# Tuning a nanobody against acylphosphatase

The target is an acylphosphatase with this sequence: MSATKSVSVDFEIFGKVQGVFFRKYTQKRALNLGLGGFVMNTSKGTVVGRIEGEQKKVKDMKQWLEKTGSPKSRIDRAVFSEEKPMTQASASGNKEQKVALSKR

The starting binder is a 114-residue nanobody: DVQLQESGGGLVQAGGSLRLSCAASGSKGRLLMMGWWRQAPGKEREFVARILGGKVIKLADSVKGRFTISIDSAENTLALQMNRLKPEDTAVYYCFAIQMGEYWGQGTQVTVSS

Co-folded model of the target and the binder:
């Protein structure tokens, strides 16, 4: 029996991903999978965040971010960091977070 | 809150090089992203380069092959090596970081003379 491995991975998603409820759907899916982290919009029109939890569930989440996204989104590219091992997984789930950034 | 301090700007002739640095402090845990934007006079701020998760690099097309971005995790310092500089690279260069919010430095001026 293999030990369950918890990992943390950072991501950036390109495409039509802002203004399409992408963060809301990301949060919903992460909660269903038991994953933590955060998700936010960036000034360059991408969505970024961190997902943390059981490695098998993180793998499922990466596939969703790459292939599916929210119903009205179009995902042109998903970029992921290396998975980093964790001693403890965050149990809080992904929360919708809004970048409080205006054009300057 | 993350605090960012840029350094290394200045005046350089076209074809020359400069190295910008950005020191980050005040973070709790690892940053999601660090990078650079720039703003030329009379223009909108534009993306230059970023590192995601400390290792995954993206450069704007206009600087590929000329600029290199790196991070010194021992000193928590981001660097932008700018080679083969052109007058159109003249701008204020801003360091930015992401950790559940976007954080910005005050900028450092880079002027490239022809």
């Amino acid at each position: 029996m293999s030990a369950t491995k918890s990992v943390s991975v950072d991501f950036e998603i390109f495409g039509k991903v802002q203004g399409v409820f992408f963060r809301k759907y990301t949060q919903k899916r992460a909660l269903n999978l038991g994953l933590g982290g955060f998700v936010m919009n960036t000034s360059k029109g991408t969505v970024v965040g961190r997902i943390e939890g059981e490695q098998k569930k993180v793998k499922d989440m990466k596939q969703w971010l790459e292939k599916t996204g929210s119903p009205k989104s179009r995902i042109d590219r998903a970029v992921f960091s290396e998975e980093k091992p964790m001693t403890q997984a965050s149990a809080s789930g992904n929360k919708e977070q809004k970048v409080a950034l205006s054009k300057r | 809150d993350v605090q960012l301090q840029e350094s290394g700007g200045g005046l350089v002739q076209a074809g020359g090089s400069l190295r910008l640095s950005c020191a980050a402090s005040g973070s709790k845990g690892r940053l999601l992203m660090m990078g650079w934007w720039r703003q030329a006079p009379g223009k909108e701020r534009e993306f230059v380069a970023r590192i995601l998760g400390g290792k995954v690099i993206k450069l704007a097309d206009s600087v590929k092959g000329r600029f290199t971005i790196s991070i010194d995790s021992a000193e928590n310092t981001l660097a932008l090596q700018m080679n083969r500089l052109k007058p159109e690279d003249t701008a204020v260069y801003y360091c930015f970081a992401i950790q559940m919010g976007e954080y910005w430095g005050q900028g450092t001026q880079v002027t490239v003379s022809s």

The site lies across the target's β-strands and neighboring loops. It mixes hydrophobic side chains (Phe38, Met40, Val48, Val79) with acidic ones (Asp10, Glu12, Glu82) and basic ones (Lys44, Arg50, Arg77, Lys84). The nanobody meets it with all three binding loops, CDR1, CDR2 and CDR3.

Every structure here is predicted, and every effect comes from a computed assessment of the interface rather than a measurement. Each step mutates the current lead, the best design so far, and is compared with it. Numbering runs sequentially along each chain, without an antibody numbering scheme.

## Step 1: Arg50→Asn

With Arg50→Asn in CDR2, predicted affinity falls sharply. The binder's Arg50 forms a salt bridge with target Glu12, despite lying near the like-charged target Lys44. Asparagine is shorter and neutral, and the variant has no reliable modelled pose. Losing the bridge is a likely cause.

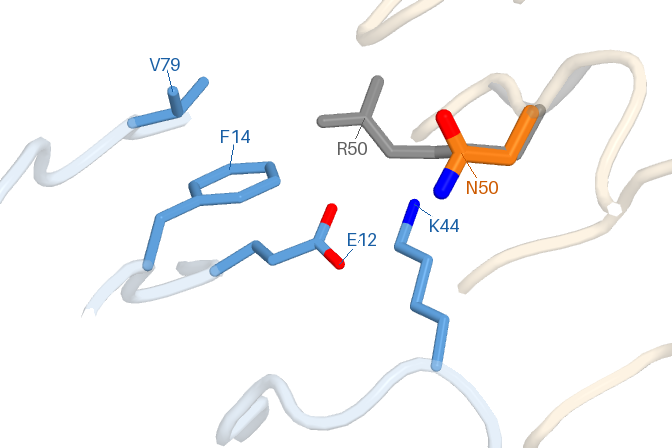
Arg50→Asn laid onto the earlier pose, with the old side chain gray, the new one orange, and target Glu12, Phe14, Lys44 and Val79 blue. The close-ups each come from a single predicted structure, whose polar contacts are dashed; a bond that most other predictions lack is treated as absent in the text.

## Step 2: Leu31→Glu/Gly53→Asp

Leu31→Glu/Gly53→Asp gives a much poorer predicted binder. Leu31 in CDR1 and Gly53 in CDR2 only graze the target, but both sit near its Asp10. Two new carboxylates could repel that acid, though the complex is too uncertain to show this or to single out either mutation.

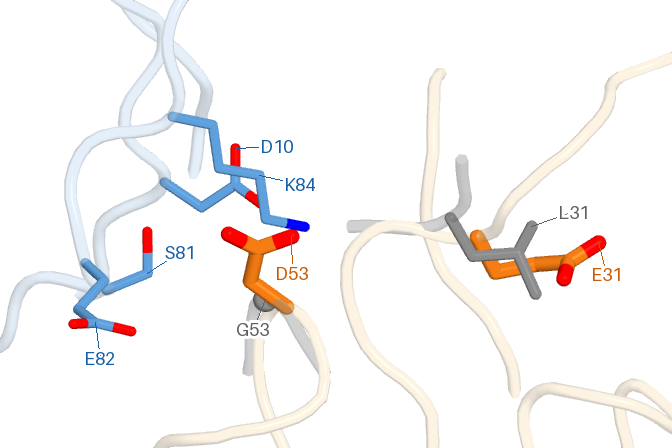
Leu31→Glu/Gly53→Asp laid onto the earlier pose, beside target Asp10, Ser81, Glu82 and Lys84.

## Step 3: Arg30→Tyr

In CDR1, Arg30→Tyr is predicted to be very damaging. Arg30 makes a salt bridge with target Asp10, a hydrogen bond to target Ser8 and a backbone hydrogen bond with target Arg50. Tyrosine lacks arginine's charge and its several hydrogen-bond donors, which may be why the nanobody no longer docks convincingly.

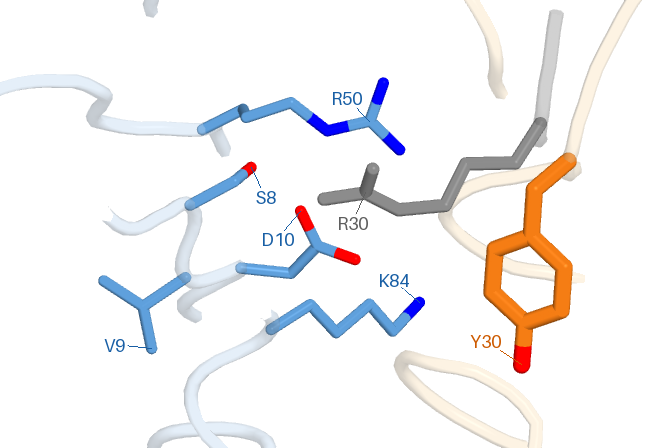
Arg30→Tyr with target Ser8, Asp10, Arg50 and Lys84.

## Step 4: Leu32→Val/Leu52→Lys

The Leu32→Val/Leu52→Lys variant is expected to be a far weaker binder. Leu32 in CDR1 rests against target Asp10, Phe38, Val48 and Gly49, while Leu52 in CDR2 covers target Asp10, Phe11 and Val79. No dependable pose emerges. Burying a lysine among hydrophobic groups could be costly, but this step cannot separate the two mutations.

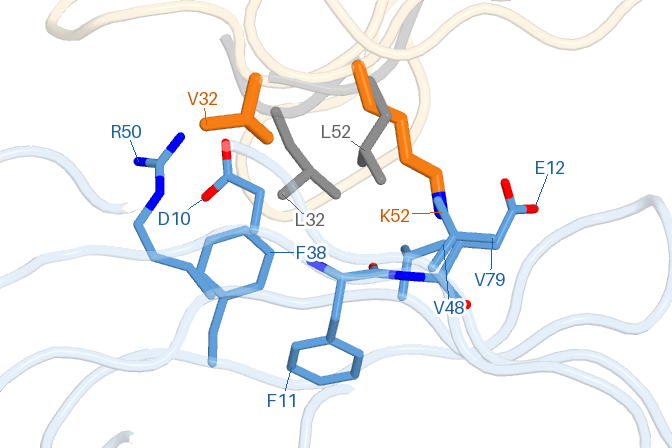
Leu32→Val/Leu52→Lys laid onto the earlier pose, with target Asp10, Phe11, Phe38, Val48 and Val79.

## Step 5: Leu32→Val/Lys58→Tyr

Predicted affinity rises with Leu32→Val/Lys58→Tyr, and this variant becomes the current lead. The smaller Val32 keeps target Asp10 and Phe38 as neighbors, trading Val48 and Gly49 for target Arg50. Tyr58 in CDR2 lies against target Phe14, as the lysine did, and the binder's Ile98 gains contact with target Phe38.

An aromatic partner for Phe14 or a snugger fit around Phe38 could account for the gain. Since valine is acceptable here, Leu52→Lys looks like the main problem in step 4.

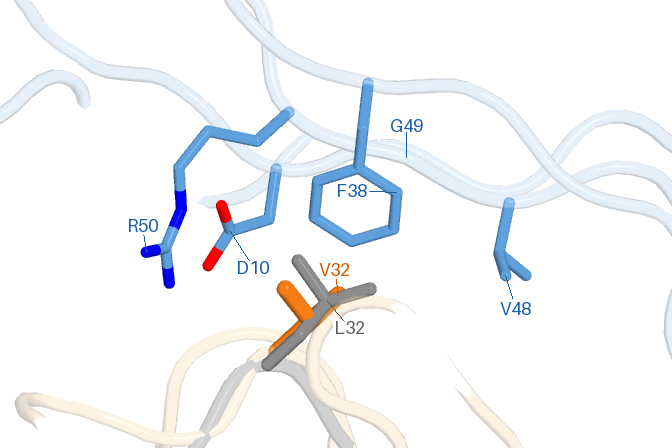
Leu32→Val among target Asp10, Phe38, Val48, Gly49 and Arg50.

## Step 6: Gly101→Leu

Gly101→Leu in CDR3 is expected to hurt badly. The glycine only brushes target Met40, and the leucine variant cannot be placed with confidence, so the contacts offer no clear explanation. The loop may benefit from glycine's backbone flexibility.

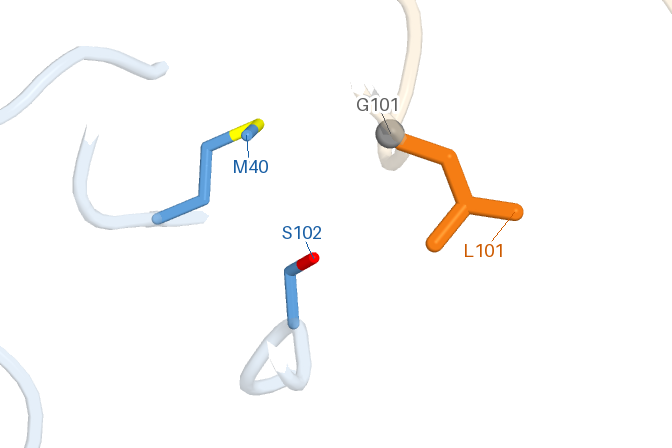
Gly101→Leu near target Met40 and Ser102.

## Step 7: Tyr58→Phe/Ile98→Tyr/Met100→Tyr

Together, Tyr58→Phe/Ile98→Tyr/Met100→Tyr make a far poorer predicted binder. In the current lead, Tyr58 touches target Phe14, while CDR3's Ile98 and Met100 share target Phe38, with Ile98 also reaching Val48. Two rigid tyrosine rings may crowd that hydrophobic patch. With three mutations and an uncertain pose, however, none can take the blame alone.

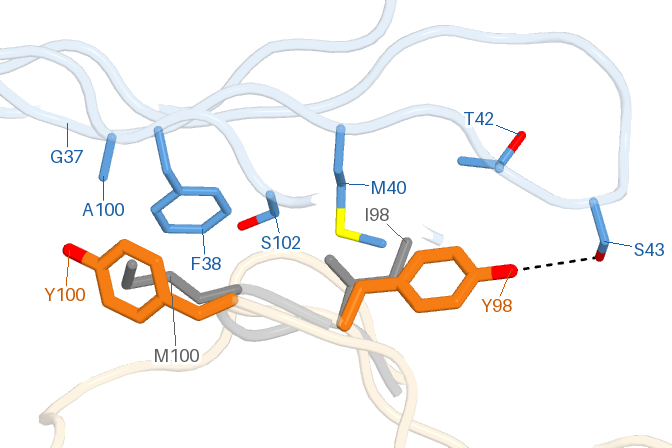
Ile98→Tyr/Met100→Tyr with target Gly37, Phe38, Met40, Thr42 and Ser43.

## Step 8: Arg30→Gln/Arg50→Lys

Predicted affinity falls with Arg30→Gln/Arg50→Lys. Lys50 preserves the salt bridge to target Glu12. Gln30 keeps the backbone hydrogen bond with target Arg50 and adds a hydrogen bond to target Lys84, but gives up the links to Ser8 and Asp10. The binder's framework residue Trp37 also loses touch with target Ser43.

The missing Asp10 bridge is a plausible cost, although the lysine may contribute too.

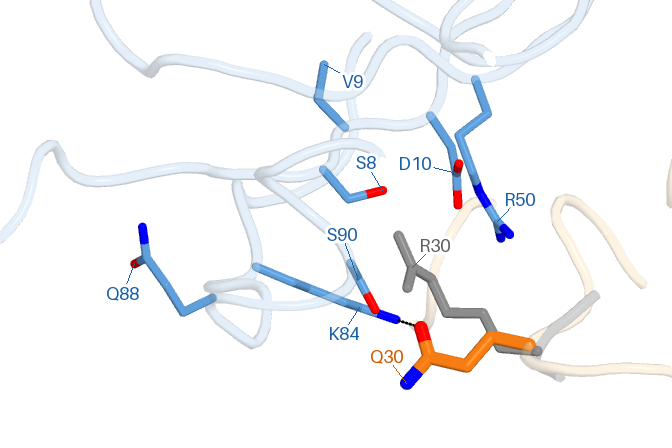
Arg30→Gln beside target Ser8, Asp10, Arg50 and Lys84.

## Step 9: Glu102→Asp

Glu102→Asp in CDR3 is predicted to be severely damaging. Glu102 hydrogen-bonds to target Ser43, and the variant finds no well-defined pose. Aspartate has the same charge but is one carbon shorter, suggesting that reach matters here.

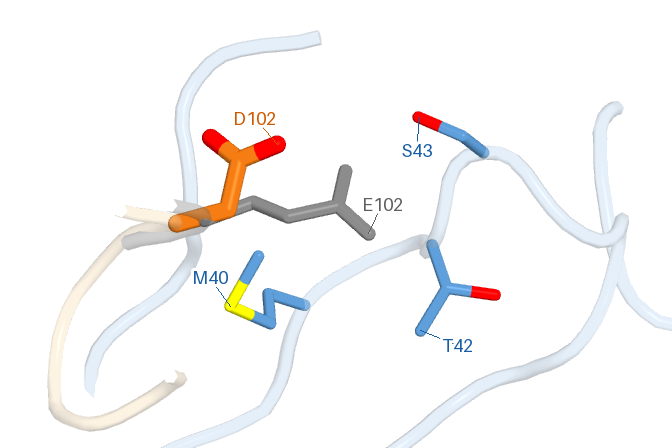
Glu102→Asp with target Met40, Thr42 and Ser43.

## Step 10: Lys55→Arg

With Lys55→Arg in CDR2, the nanobody is expected to be a weaker binder. Both side chains form a salt bridge with target Glu82, so the contacts do not account for the difference.

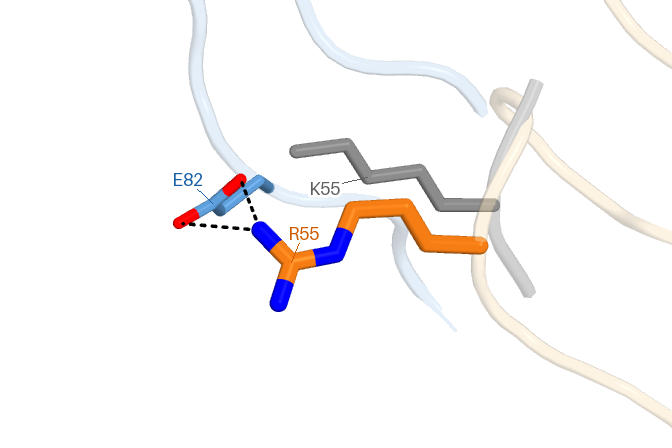
Lys55→Arg next to target Glu82.

## Step 11: Ile98→Leu/Gly101→Arg

The CDR3 pair Ile98→Leu/Gly101→Arg is expected to hurt. Leu98 retains contact with target Phe38 and Val48 and adds Met40, while the binder's Met100 gains a backbone hydrogen bond with target Ser102. Arg101, however, brings a positive charge close to target Arg104. That repulsion, or the loss of a flexible glycine, may outweigh the added contacts.

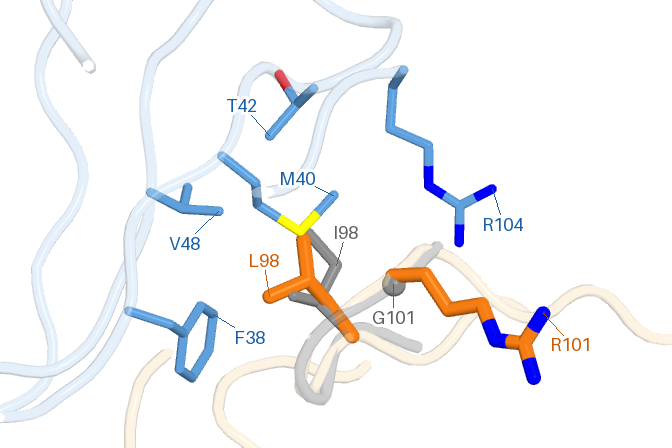
Ile98→Leu/Gly101→Arg with target Phe38, Met40, Val48 and Arg104.

## Step 12: Arg30→His/Arg50→Ile

Under Arg30→His/Arg50→Ile, predicted affinity falls steeply. These two binder arginines pair with target Asp10 and Glu12, respectively. Histidine is mostly neutral and isoleucine is nonpolar, so both salt bridges probably disappear, though the pose is too doubtful to inspect. The milder loss in step 8 fits with lysine having preserved one of them.

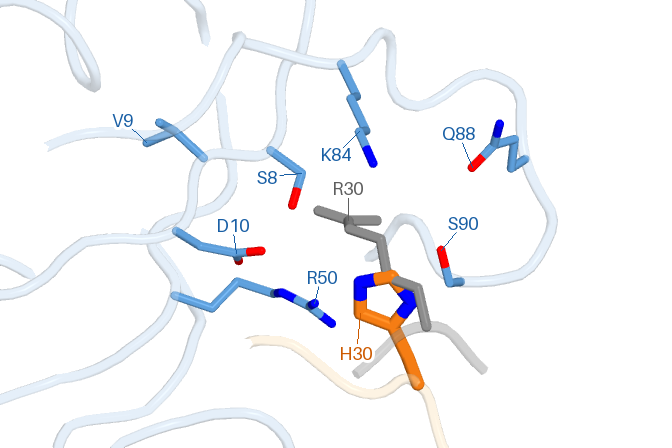
Arg30→His laid onto the earlier pose, near target Ser8, Asp10, Arg50 and Lys84.

## Step 13: Leu52→Ile/Val56→Phe/Glu102→Asn

Leu52→Ile/Val56→Phe/Glu102→Asn yields a much poorer predicted binder. Leu52 and Val56 in CDR2 both lean on target Val79, and Glu102 bonds to target Ser43. The variant has no trustworthy pose. Altered branching and added bulk could spoil the fit around Val79, while asparagine shortens position 102 just as aspartate did.

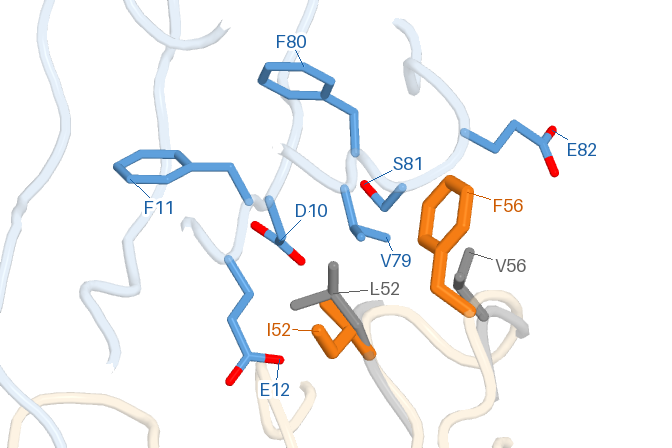
Leu52→Ile/Val56→Phe laid onto the earlier pose, with target Asp10, Phe11, Val79 and Ser81.

## Step 14: Lys55→Asp

Lys55→Asp makes a better predicted binder and is carried into the current lead. The salt bridge to target Glu82 gives way to one with target Lys84. Asp55 also nestles against target Ser81 and Glu82 and hydrogen-bonds to the Glu82 backbone, while the binder's Gly53 gains a backbone hydrogen bond with Lys84.

These gains apparently outweigh having two acids close together, as well as the loss of packing by binder Trp37, Phe47 and Ile98 against target Ser43, Lys44 and Phe38, respectively. A charge reversal can work when the target offers partners of both signs.

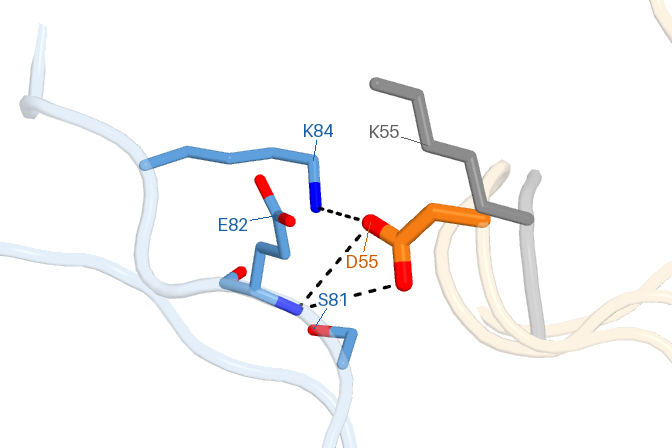
Lys55→Asp beside target Ser81, Glu82 and Lys84.

## Step 15: Val32→Ile/Leu52→Phe/Met100→Gln

The combination Val32→Ile/Leu52→Phe/Met100→Gln is predicted to be highly damaging. Val32 and Met100 both contact target Phe38, and Leu52 sits against target Asp10, Phe11 and Val79. Enlarging two of these side chains and making the third polar may disrupt their packing, but the modelled complex is too uncertain to say which matters most.

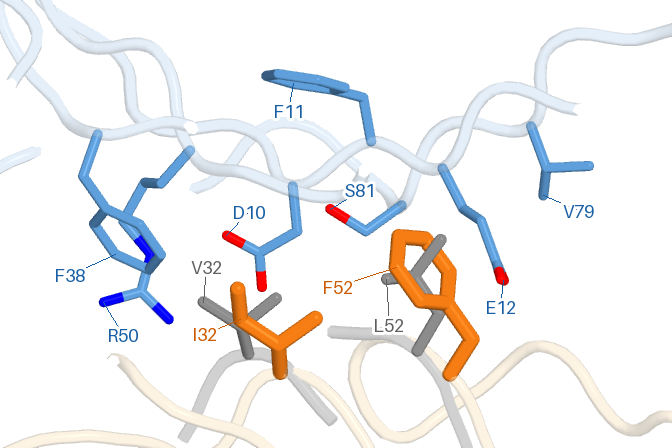
Val32→Ile/Leu52→Phe with target Asp10, Phe11, Phe38, Arg50 and Val79.

## Step 16: Gly29→Ser/Tyr58→Glu/Met100→Arg

Gly29→Ser/Tyr58→Glu/Met100→Arg is expected to help, and all three mutations join the current lead. Ser29 in CDR1 just reaches target Arg50, where glycine had no steady contact. Tyr58 by now only skims the target, whereas Glu58 forms a salt bridge with target Arg77, albeit near the like-charged Glu12.

Arg100 keeps methionine's contact with target Phe38 and adds a hydrogen bond to the backbone of target Gly37, a dual role suited to its long chain and polar tip. Elsewhere, binder Met33 picks up target Glu12, and Leu52 picks up target Phe80. The gain cannot be assigned to any one mutation.

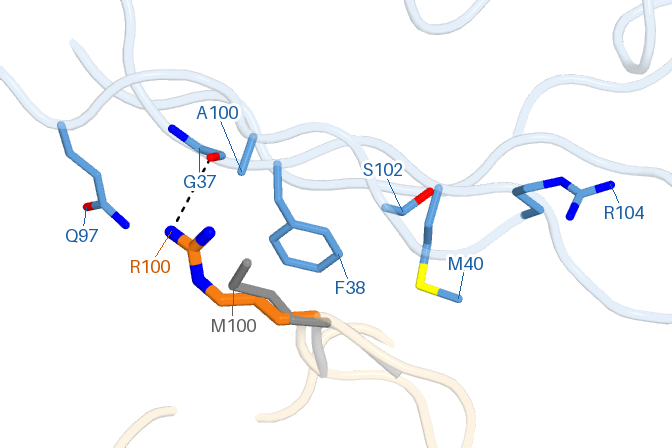
Met100→Arg with target Gly37, Phe38, Met40 and Arg104.

## Step 17: Val32→Ala/Arg50→Leu/Glu102→Met

With Val32→Ala/Arg50→Leu/Glu102→Met, the design is expected to be a much weaker binder, and its placement becomes unreliable. Alanine offers less surface to target Phe38, leucine cannot form a salt bridge with target Glu12, and methionine is a poor hydrogen-bond partner for target Ser43. Any of these could contribute.

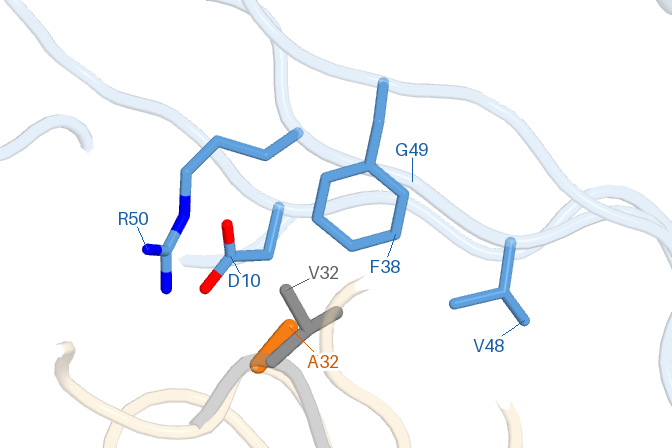
Val32→Ala laid onto the earlier pose, among target Asp10, Phe38, Val48 and Arg50.

## The final design

The best design overall comes from step 16: DVQLQESGGGLVQAGGSLRLSCAASGSKSRLVMMGWWRQAPGKEREFVARILGGDVIELADSVKGRFTISIDSAENTLALQMNRLKPEDTAVYYCFAIQRGEYWGQGTQVTVSS

Relative to the start, it carries Gly29→Ser/Leu32→Val/Lys55→Asp/Lys58→Glu/Met100→Arg. It is a far better predicted binder, and its interface is modelled with confidence.

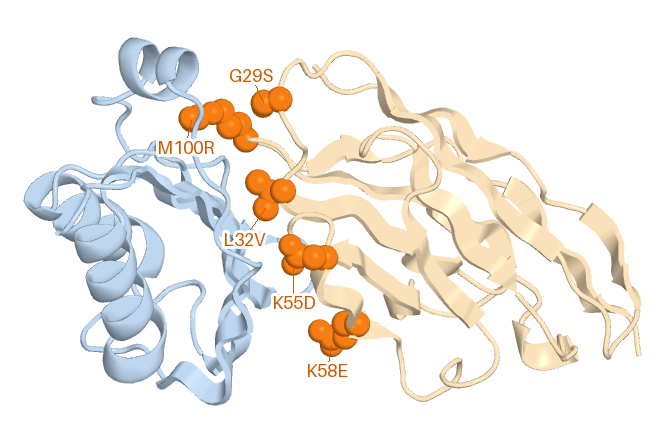
The final complex, with the target pale blue, the binder pale orange and the side chains that differ from the start as orange spheres.

## What this target wants from a binder

The predictions favor long, charged side chains at three binder positions: arginine at 30 for target Asp10 and Ser8, arginine at 50 for target Glu12, and glutamate at 102 for target Ser43. A single mutation at each is enough to lower predicted affinity sharply.

They also favor medium-sized aliphatic side chains over the target's strands, with binder Val32 and Ile98 around target Phe38, and binder Leu52 and Val56 around target Val79. This evidence comes from combined mutations, so it is less specific.

At binder position 55, aspartate is preferred to lysine or arginine, probably because it engages both target Lys84 and the nearby backbone. It is the only predicted gain traced to a single mutation. Glutamate at 58, facing target Arg77, and arginine at 100, spanning target Gly37 and Phe38, are favored as a group with serine at 29.

The predictions argue against removing the positive charges at binder positions 30 and 50, shortening Glu102, replacing Gly101 with a large residue, or adding a pair of acids near target Asp10. Variants that put lysine at 52, or aromatic rings at 52, 56, 98 or 100, are also much poorer predicted binders, though each carries other mutations too.